The starting design is an antibody Fv that sits against a largely helical patch of a bacterial SCP2 domain-containing protein.

Target sequence: MATHKAFTQEWLDAWKQKIAGSQEYKEIAKEWEGSVGLICNADPSKNIPNPVYLFTDYWHGDVRDFLVCDETKVQTAKFIMTGDYARWKQVAKKELDATKALMQGKLKLKGDLTYVVRNVKTINKVIDLLTEVQTVWPDDV

Starting design, VH and VL: VH: QVQLVQSGAEVKKPGASVKVSCKAFGYTLDDYIMHWVRQAPGQGLEWVGWILPALGETRYAQKFQGRVTMTRDTSISTAYMELSRLRSDDTAVYYCARDMVTEDGIGFDYWGQGTMVTVSS VL: DIQMTQSPSSVSASVGDRVTIACQASQSIREWVNWYQQRPGKAPQLLIYKASNLQSGVPSRFSGSGSGTDFTLTINSLQPEDFATYYCQQAESAPFTFGGGTKLEIK

Backbone model:
Amino acid sequence: MATHKAFTQEWLDAWKQKIAGSQEYKEIAKEWEGSVGLICNADPSKNIPNPVYLFTDYWHGDVRDFLVCDETKVQTAKFIMTGDYARWKQVAKKELDATKALMQGKLKLKGDLTYVVRNVKTINKVIDLLTEVQTVWPDDV
Amino acid sequence: QVQLVQSGAEVKKPGASVKVSCKAFGYTLDDYIMHWVRQAPGQGLEWVGWILPALGETRYAQKFQGRVTMTRDTSISTAYMELSRLRSDDTAVYYCARDMVTEDGIGFDYWGQGTMVTVSS
Amino acid sequence: DIQMTQSPSSVSASVGDRVTIACQASQSIREWVNWYQQRPGKAPQLLIYKASNLQSGVPSRFSGSGSGTDFTLTINSLQPEDFATYYCQQAESAPFTFGGGTKLEIK
Repeated sequence: MATHKAFTQEWLDAWKQKIAGSQEYKEIAKEWEGSVGLICNADPSKNIPNPVYLFTDYWHGDVRDFLVCDETKVQTAKFIMTGDYARWKQVAKKELDATKALMQGKLKLKGDLTYVVRNVKTINKVIDLLTEVQTVWPDDV
Repeated sequence: QVQLVQSGAEVKKPGASVKVSCKAFGYTLDDYIMHWVRQAPGQGLEWVGWILPALGETRYAQKFQGRVTMTRDTSISTAYMELSRLRSDDTAVYYCARDMVTEDGIGFDYWGQGTMVTVSS
Repeated sequence: DIQMTQSPSSVSASVGDRVTIACQASQSIREWVNWYQQRPGKAPQLLIYKASNLQSGVPSRFSGSGSGTDFTLTINSLQPEDFATYYCQQAESAPFTFGGGTKLEIK
């Protein structure tokens, strides 16, 4: 059974493969243009001693680079979402709706909010596919 | 039971400012984007901008940039639009409108009753 | 800014007629068009969002279609209460511009 530690390159690669293999994603995301940077703030109490920077790239139903990266690379993304680990874990487990999290300021967005909210189906599908990745979260160990 | 209730009509002179309020009932103001749209007498609809009430983030149409300020007071479920340096061509009905956010798209699903702002010398 | 060109500016029709209103965007807006009905002296009401989705409570005689730059609103079997002005709106990118409106008159 393949199990992946969250926020590692192998975890991102597993997520990317789930997305790339989904015909439903291709149809839903055919209009999406742009990369998404994800920033998880440091939380040493949750075994996250440094901020986590993830770069994920999407284009018209395709997925491109998915990289664990640094702050410089993540800031090149068209949309950048920043939040605390607890919020990211809630979103990844489908316990907090990502769009509501942005609207309520529980995740902060740099980028065009109205573009993001009109593509909520794409966002939800990408997160649904993340739930198919067997994930070990930092505070589970 | 969602309802948006706006402040009353205003008569202003050129160069003045106006502040229109929009009070939300039947939902949580912070959960939705609020848009402002105006309509000059006998004319069509013109988008002015939006506010995200939870954060106070705004975006304005370029023609209003520098003259419009959108704010909110979430404790009384109220959004505001202030337009400064008024001109006669700012005479219009001003509407607030809630942005519907669903998996199937967005649209302005609830509108206030409108506030007539008349600018005359 | 994306311009929305709406036609016709007015139409006279009889109860029971089929009416089609057209809207053209100055550049592709994919499916991101909304349609609104405005009765005299009232605020607009959402009819259709994302080209073809019918808003809750809107009669099934209303329908929308199109993608890219060309969109239509169709009213099948026109009713007396459908006398109003209709607006399209692009929702692709700010500023979220509206068409010039189509006044529907019952003859």

Residues are numbered sequentially along each chain, not by an antibody scheme, and binder residues are marked VH or VL. At the centre of the site, VH Ile33, Trp50, Leu52 and Val101 cover a nonpolar surface formed by target Met103, Leu113 and Thr114. VH Ile106, VL Trp32 and VL Glu92 gather around target Arg118. Salt bridges join VH Arg59 to target Asp112, VH Asp104 to target Lys121, and VL Arg30 to target Glu31.

All structures and outcomes here come from computed predictions, not measurements. Each variant is compared with the working design, the best one up to that point.

## Variant 1: VL position 30

VL p.Arg30Asp brings a large predicted decline from the working design. The arginine, in CDR-L1, forms a salt bridge with target Glu31 and a hydrogen bond to its backbone, although it also lies near the like charge of target Arg118. Aspartate is shorter and might repel Glu31, but the variant has no reliable pose in which to check this.

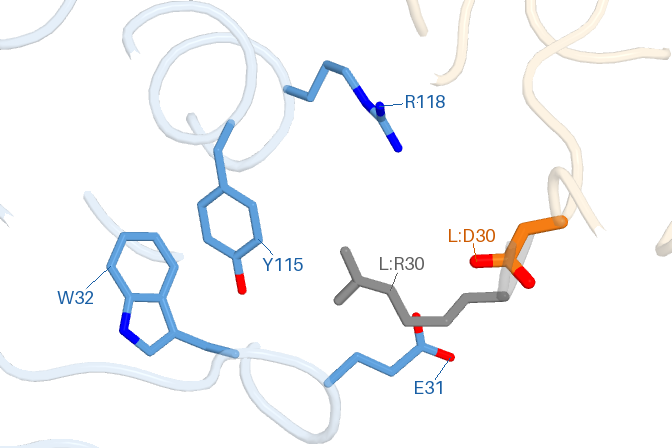
VL p.Arg30Asp, with the old side chain in gray, the new one in orange, and target Glu31, Trp32, Tyr115 and Arg118 in blue. The close-ups each come from a single predicted structure, whose polar contacts are dashed; only those that persist from model to model count as bonds in the text.

## Variant 2: VH position 59

VH p.Arg59Leu likely disfavors complex formation. The CDR-H2 arginine pairs with Asp112 in a target loop, whereas leucine finds no lasting partner. A shorter, uncharged side chain presumably gives up that attraction and offers nothing in exchange.

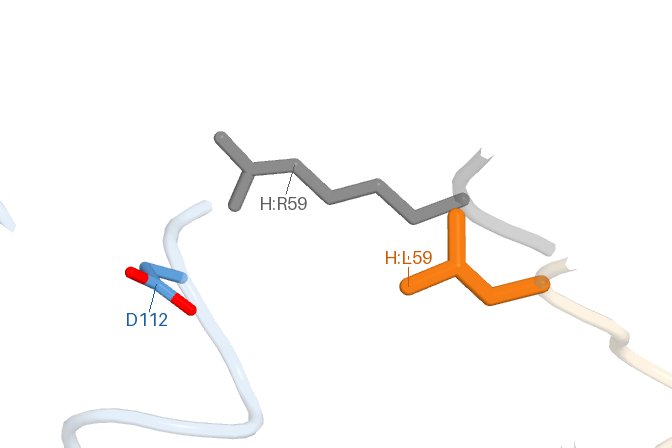
VH p.Arg59Leu beside target Asp112.

## Variant 3: VH position 104

There is reason to expect that VH p.Asp104Ser makes binding weaker. In CDR-H3, the aspartate forms a salt bridge with target Lys121, which neutral serine cannot reproduce. The modelled complex is too uncertain to show whether the cost comes from the lost charge or from a change in the loop.

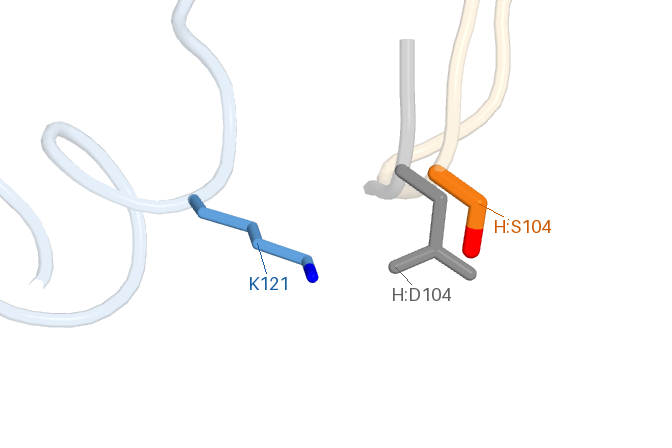
VH p.Asp104Ser beside target Lys121.

## Variant 4: VH position 103 and VL position 32

For VH p.Glu103His together with VL p.Trp32Asp, the prediction is, in brief, far worse. The CDR-H3 glutamate hydrogen-bonds to target Asn124, and the CDR-L1 tryptophan lies against target Arg118. Neither replacement can be placed with confidence. Losing an aromatic face beside arginine is a plausible cost, but the two substitutions cannot be judged separately.

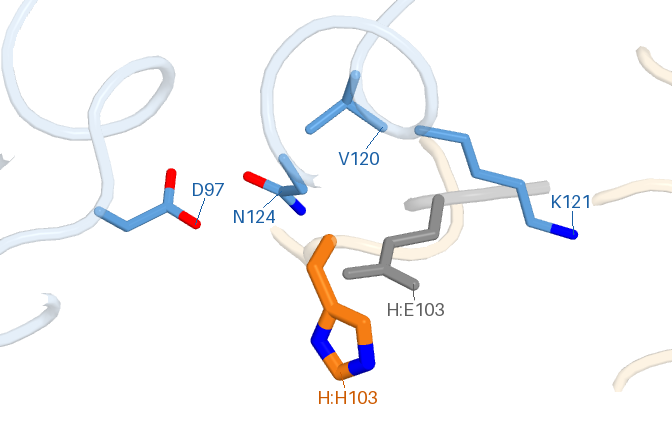
VH p.Glu103His with target Asp97, Val120, Lys121 and Asn124.

## Variant 5: VH position 106 and VL position 30

Two substitutions are made, VH p.Ile106Tyr and VL p.Arg30Leu, and the computed outcome for binding is a decline. The CDR-H3 isoleucine rests on target Val117 and Arg118, while the arginine engages target Glu31. Tyrosine may crowd the helix, and leucine cannot pair with a charge. No dependable pose emerges, and either change could be responsible.

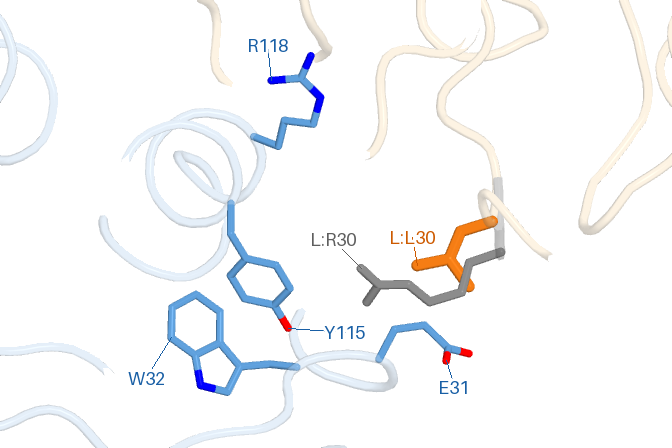
VL p.Arg30Leu with target Glu31, Trp32, Tyr115 and Arg118.

## Variant 6: VH position 32

When VH p.Tyr32Trp goes into the binder, predicted affinity falls. This CDR-H1 tyrosine only grazes target Met103, and the placement of the tryptophan variant is uncertain. So slight a contact does not explain the loss.

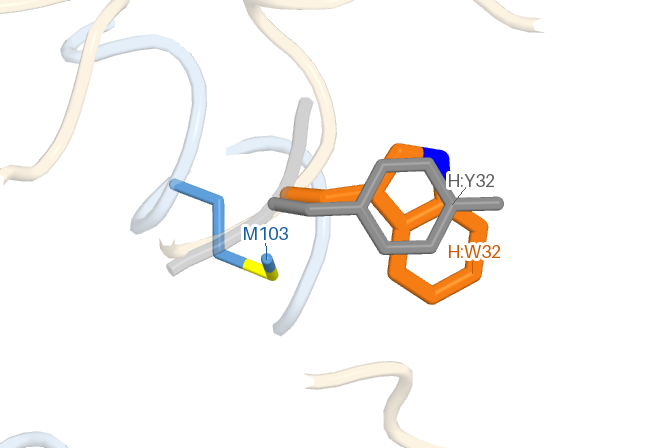
VH p.Tyr32Trp beside target Met103.

## Variant 7: VH position 54

With VH p.Ala54Tyr, modelled affinity drops far below that of the working design. The alanine's methyl group, in CDR-H2, sits against target Gln104. The variant has no trustworthy pose, but a reasonable inference is that the loop approaches the helix too closely to admit an aromatic ring.

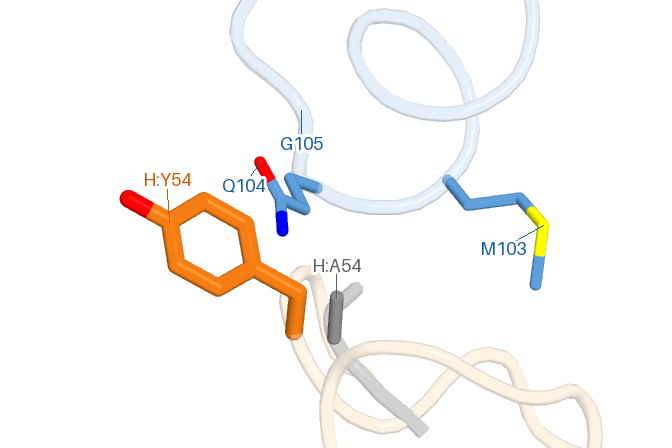
VH p.Ala54Tyr with target Met103, Gln104 and Gly105.

## Variant 8: VL position 30

VL p.Arg30Tyr likely disfavors complex formation, and strongly. Tyrosine cannot make the arginine's salt bridge with target Glu31, and the complex is not confidently modelled. Since a neutral ring fares badly, as aspartate does, repulsion alone cannot account for this position. Side-chain shape or loop conformation may also matter.

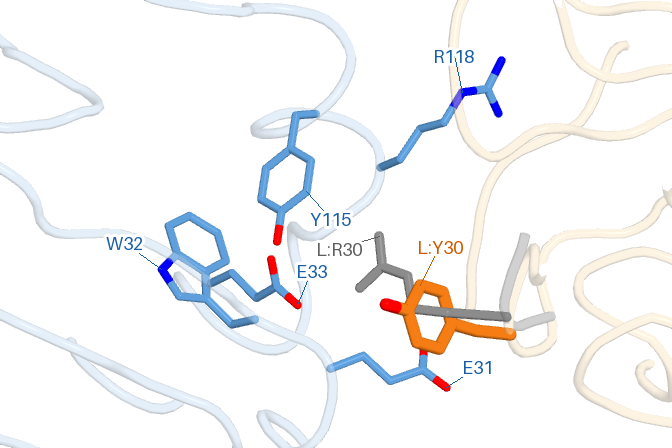
VL p.Arg30Tyr with target Glu31, Trp32, Glu33, Tyr115 and Arg118.

## Variant 9: VH position 52

VH p.Leu52Lys can be expected to make binding much weaker. The CDR-H2 leucine nestles against target Met103 and Leu113. Lysine yields no reliable pose, probably because its charged tip would have to shed water to enter this nonpolar patch. The starting design remains the working design.

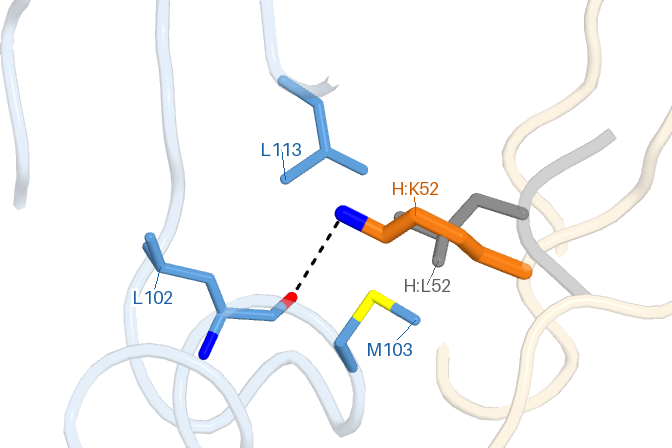
VH p.Leu52Lys with target Leu102, Met103 and Leu113.

## Variant 10: VH position 33

The prediction for VH p.Ile33Leu comes down to two words: far better. Isoleucine, in CDR-H1, touches target Met103 and Leu113. Leucine keeps the Met103 contact, and VH Val101 gains one with target Val117. The two side chains are isomers, so moving the branch away from the backbone may let the neighbouring loops settle more closely, although the contacts hardly explain so large a gain. The substitution is carried forward.

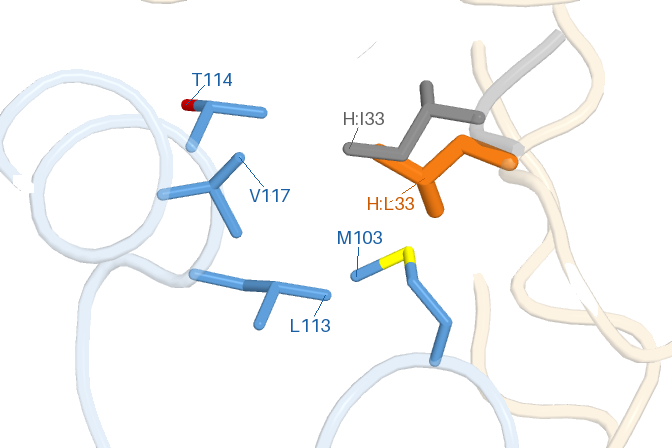
VH p.Ile33Leu with target Met103, Leu113, Thr114 and Val117.

## Variant 11: VH position 30 and VL position 92

The binder receives VH p.Asp30Thr and VL p.Glu92Tyr, and the predicted outcome is an improvement. In CDR-H1, threonine brushes target Met103 and Gln104 just as aspartate does. In CDR-L3, the backbone of VL residue 92 hydrogen-bonds to target Arg118 with either side chain. Both substitutions remove a negative charge, but the unchanged contacts give no explanation, and neither can take the credit alone. Both enter the working design.

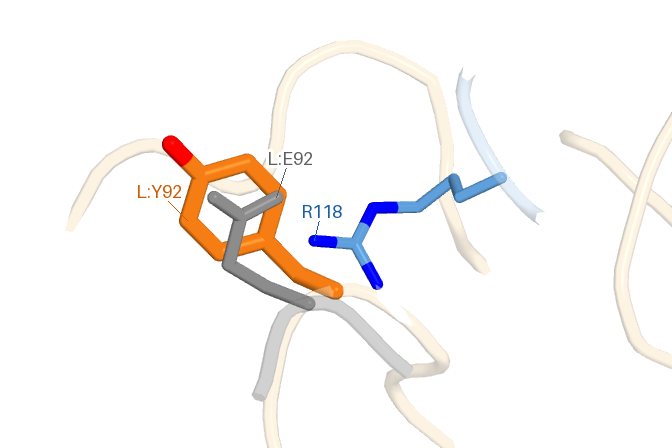
VL p.Glu92Tyr beside target Arg118.

## Variant 12: VH positions 30 and 31

When VH p.Thr30Phe and VH p.Asp31Met are introduced, computed affinity falls sharply. Phenylalanine, like threonine, only skims target Met103 and Gln104. Methionine leans on Gln104, replacing the aspartate's hydrogen bond to it. The lost bond or the poorly buried nonpolar bulk could be responsible, and the pair is set aside.

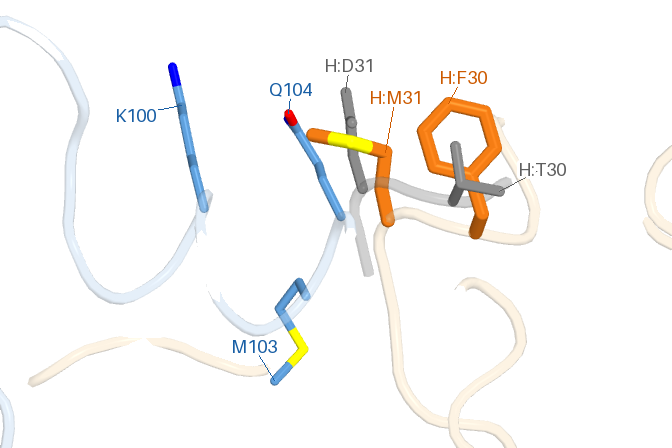
VH p.Thr30Phe and p.Asp31Met with target Lys100, Met103 and Gln104.

## Variant 13: VH position 52

VH p.Leu52Asn registers a steep predicted decline from the working design. Asparagine still touches target Leu113, but exchanges leucine's packing against target Met103 for a hydrogen bond to that residue's backbone. Taken with the lysine variant, this suggests that the position needs nonpolar surface and that a new hydrogen bond does not repay its loss.

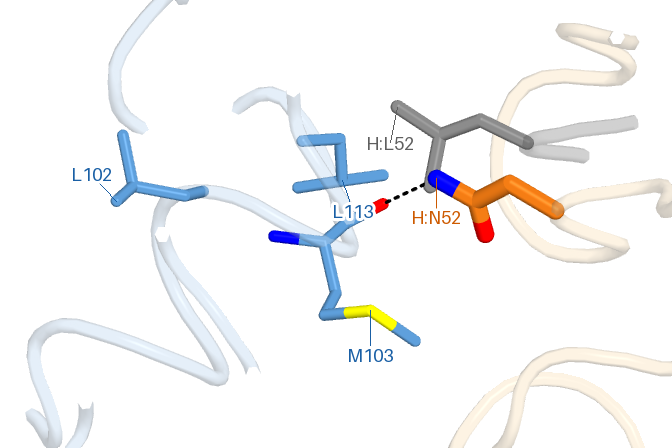
VH p.Leu52Asn with target Leu102, Met103 and Leu113.

## Variant 14: VL position 30

VL p.Arg30Pro likely leaves complex formation about as it is. In the current working design the arginine simply rests against target Glu31, and proline makes no persistent contact. That contact therefore seems dispensable here. The earlier losses at this position may reflect the particular replacements, or a greater reliance on arginine in the starting design. Arginine stays.

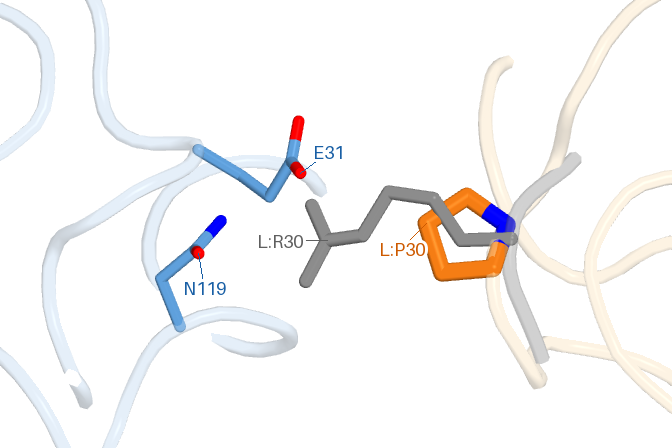
VL p.Arg30Pro with target Glu31 and Asn119.

## Variant 15: VH position 99

There is reason to expect stronger binding from VH p.Asp99Leu. The CDR-H3 aspartate has no stable contact with the target, while leucine just reaches target Val117. Further along the loop, VH Glu103 gains packing against target Asn124, and VH Asp104 loses its salt bridge with target Lys121. Removing a charge beside the nonpolar centre, with some adjustment of the loop, may outweigh the lost bridge. The substitution is carried forward.

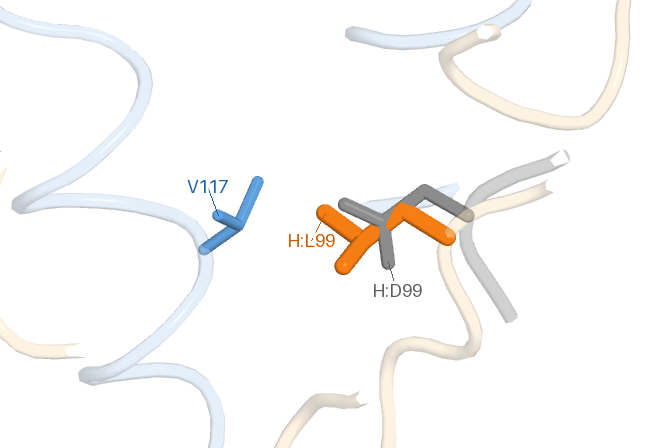
VH p.Asp99Leu beside target Val117.

## Variant 16: VL position 32

In a word, the predicted effect of VL p.Trp32Tyr is neutral. Both rings lie against target Arg118, and tyrosine adds a hydrogen bond to its backbone. Elsewhere, VH Val101 gains contact with target Thr99, while VL Arg30 loses its salt bridge with target Glu31. These changes may roughly cancel, and tryptophan is retained.

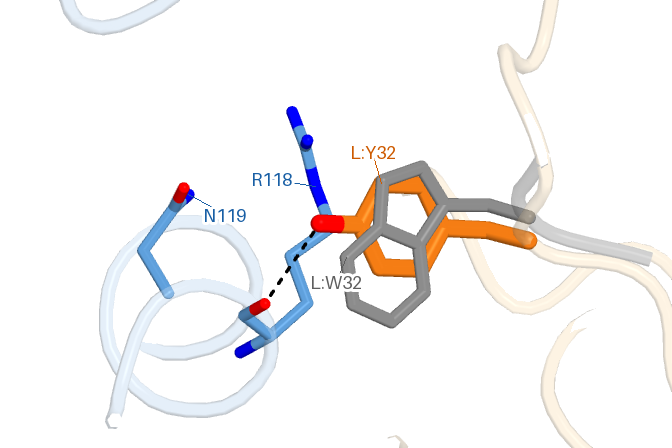
VL p.Trp32Tyr with target Arg118 and Asn119.

## The final design and the target's preferences

The best design is variant 15, which carries VH p.Asp30Thr, p.Ile33Leu and p.Asp99Leu with VL p.Glu92Tyr. It is predicted to bind far better than the starting design, and its interface is modelled with confidence.

Final design: VH: QVQLVQSGAEVKKPGASVKVSCKAFGYTLTDYLMHWVRQAPGQGLEWVGWILPALGETRYAQKFQGRVTMTRDTSISTAYMELSRLRSDDTAVYYCARLMVTEDGIGFDYWGQGTMVTVSS VL: DIQMTQSPSSVSASVGDRVTIACQASQSIREWVNWYQQRPGKAPQLLIYKASNLQSGVPSRFSGSGSGTDFTLTINSLQPEDFATYYCQQAYSAPFTFGGGTKLEIK

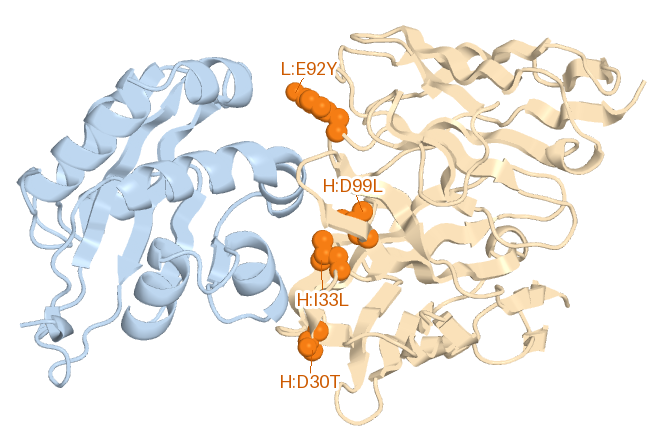
The whole final complex, with the target in pale blue, the binder in pale orange, and the side chains that differ from the start as orange spheres.

The predictions favor a closely fitted aliphatic centre over target Met103, Leu113 and Val117. Leucine is preferred at VH 33, 52 and 99, alongside the retained VH Trp50, Val101 and Ile106. A small side chain suits VH 54, next to target Gln104. Target Arg118 accepts either tryptophan or tyrosine at VL 32. In the final model it also packs against VL Tyr92, whose benefit is seen only together with VH Thr30.

Around this centre, the predictions favor arginine at VH 59, opposite target Asp112. The hydrogen bonds from VH Asp31 to target Gln104 and from VH Glu103 to target Asn124 seem worth keeping, though each is altered only in a double substitution. Aspartate is preferred to serine at VH 104, and arginine or proline serves at VL 30, but neither position's salt bridge appears essential in the later designs. The changes to avoid most are a charged or polar residue at VH 52, a bulky ring at VH 54, and aspartate or tyrosine at VL 30, along with the paired nonpolar replacements at VH 30 and 31 and the combination of VH His103 with VL Asp32.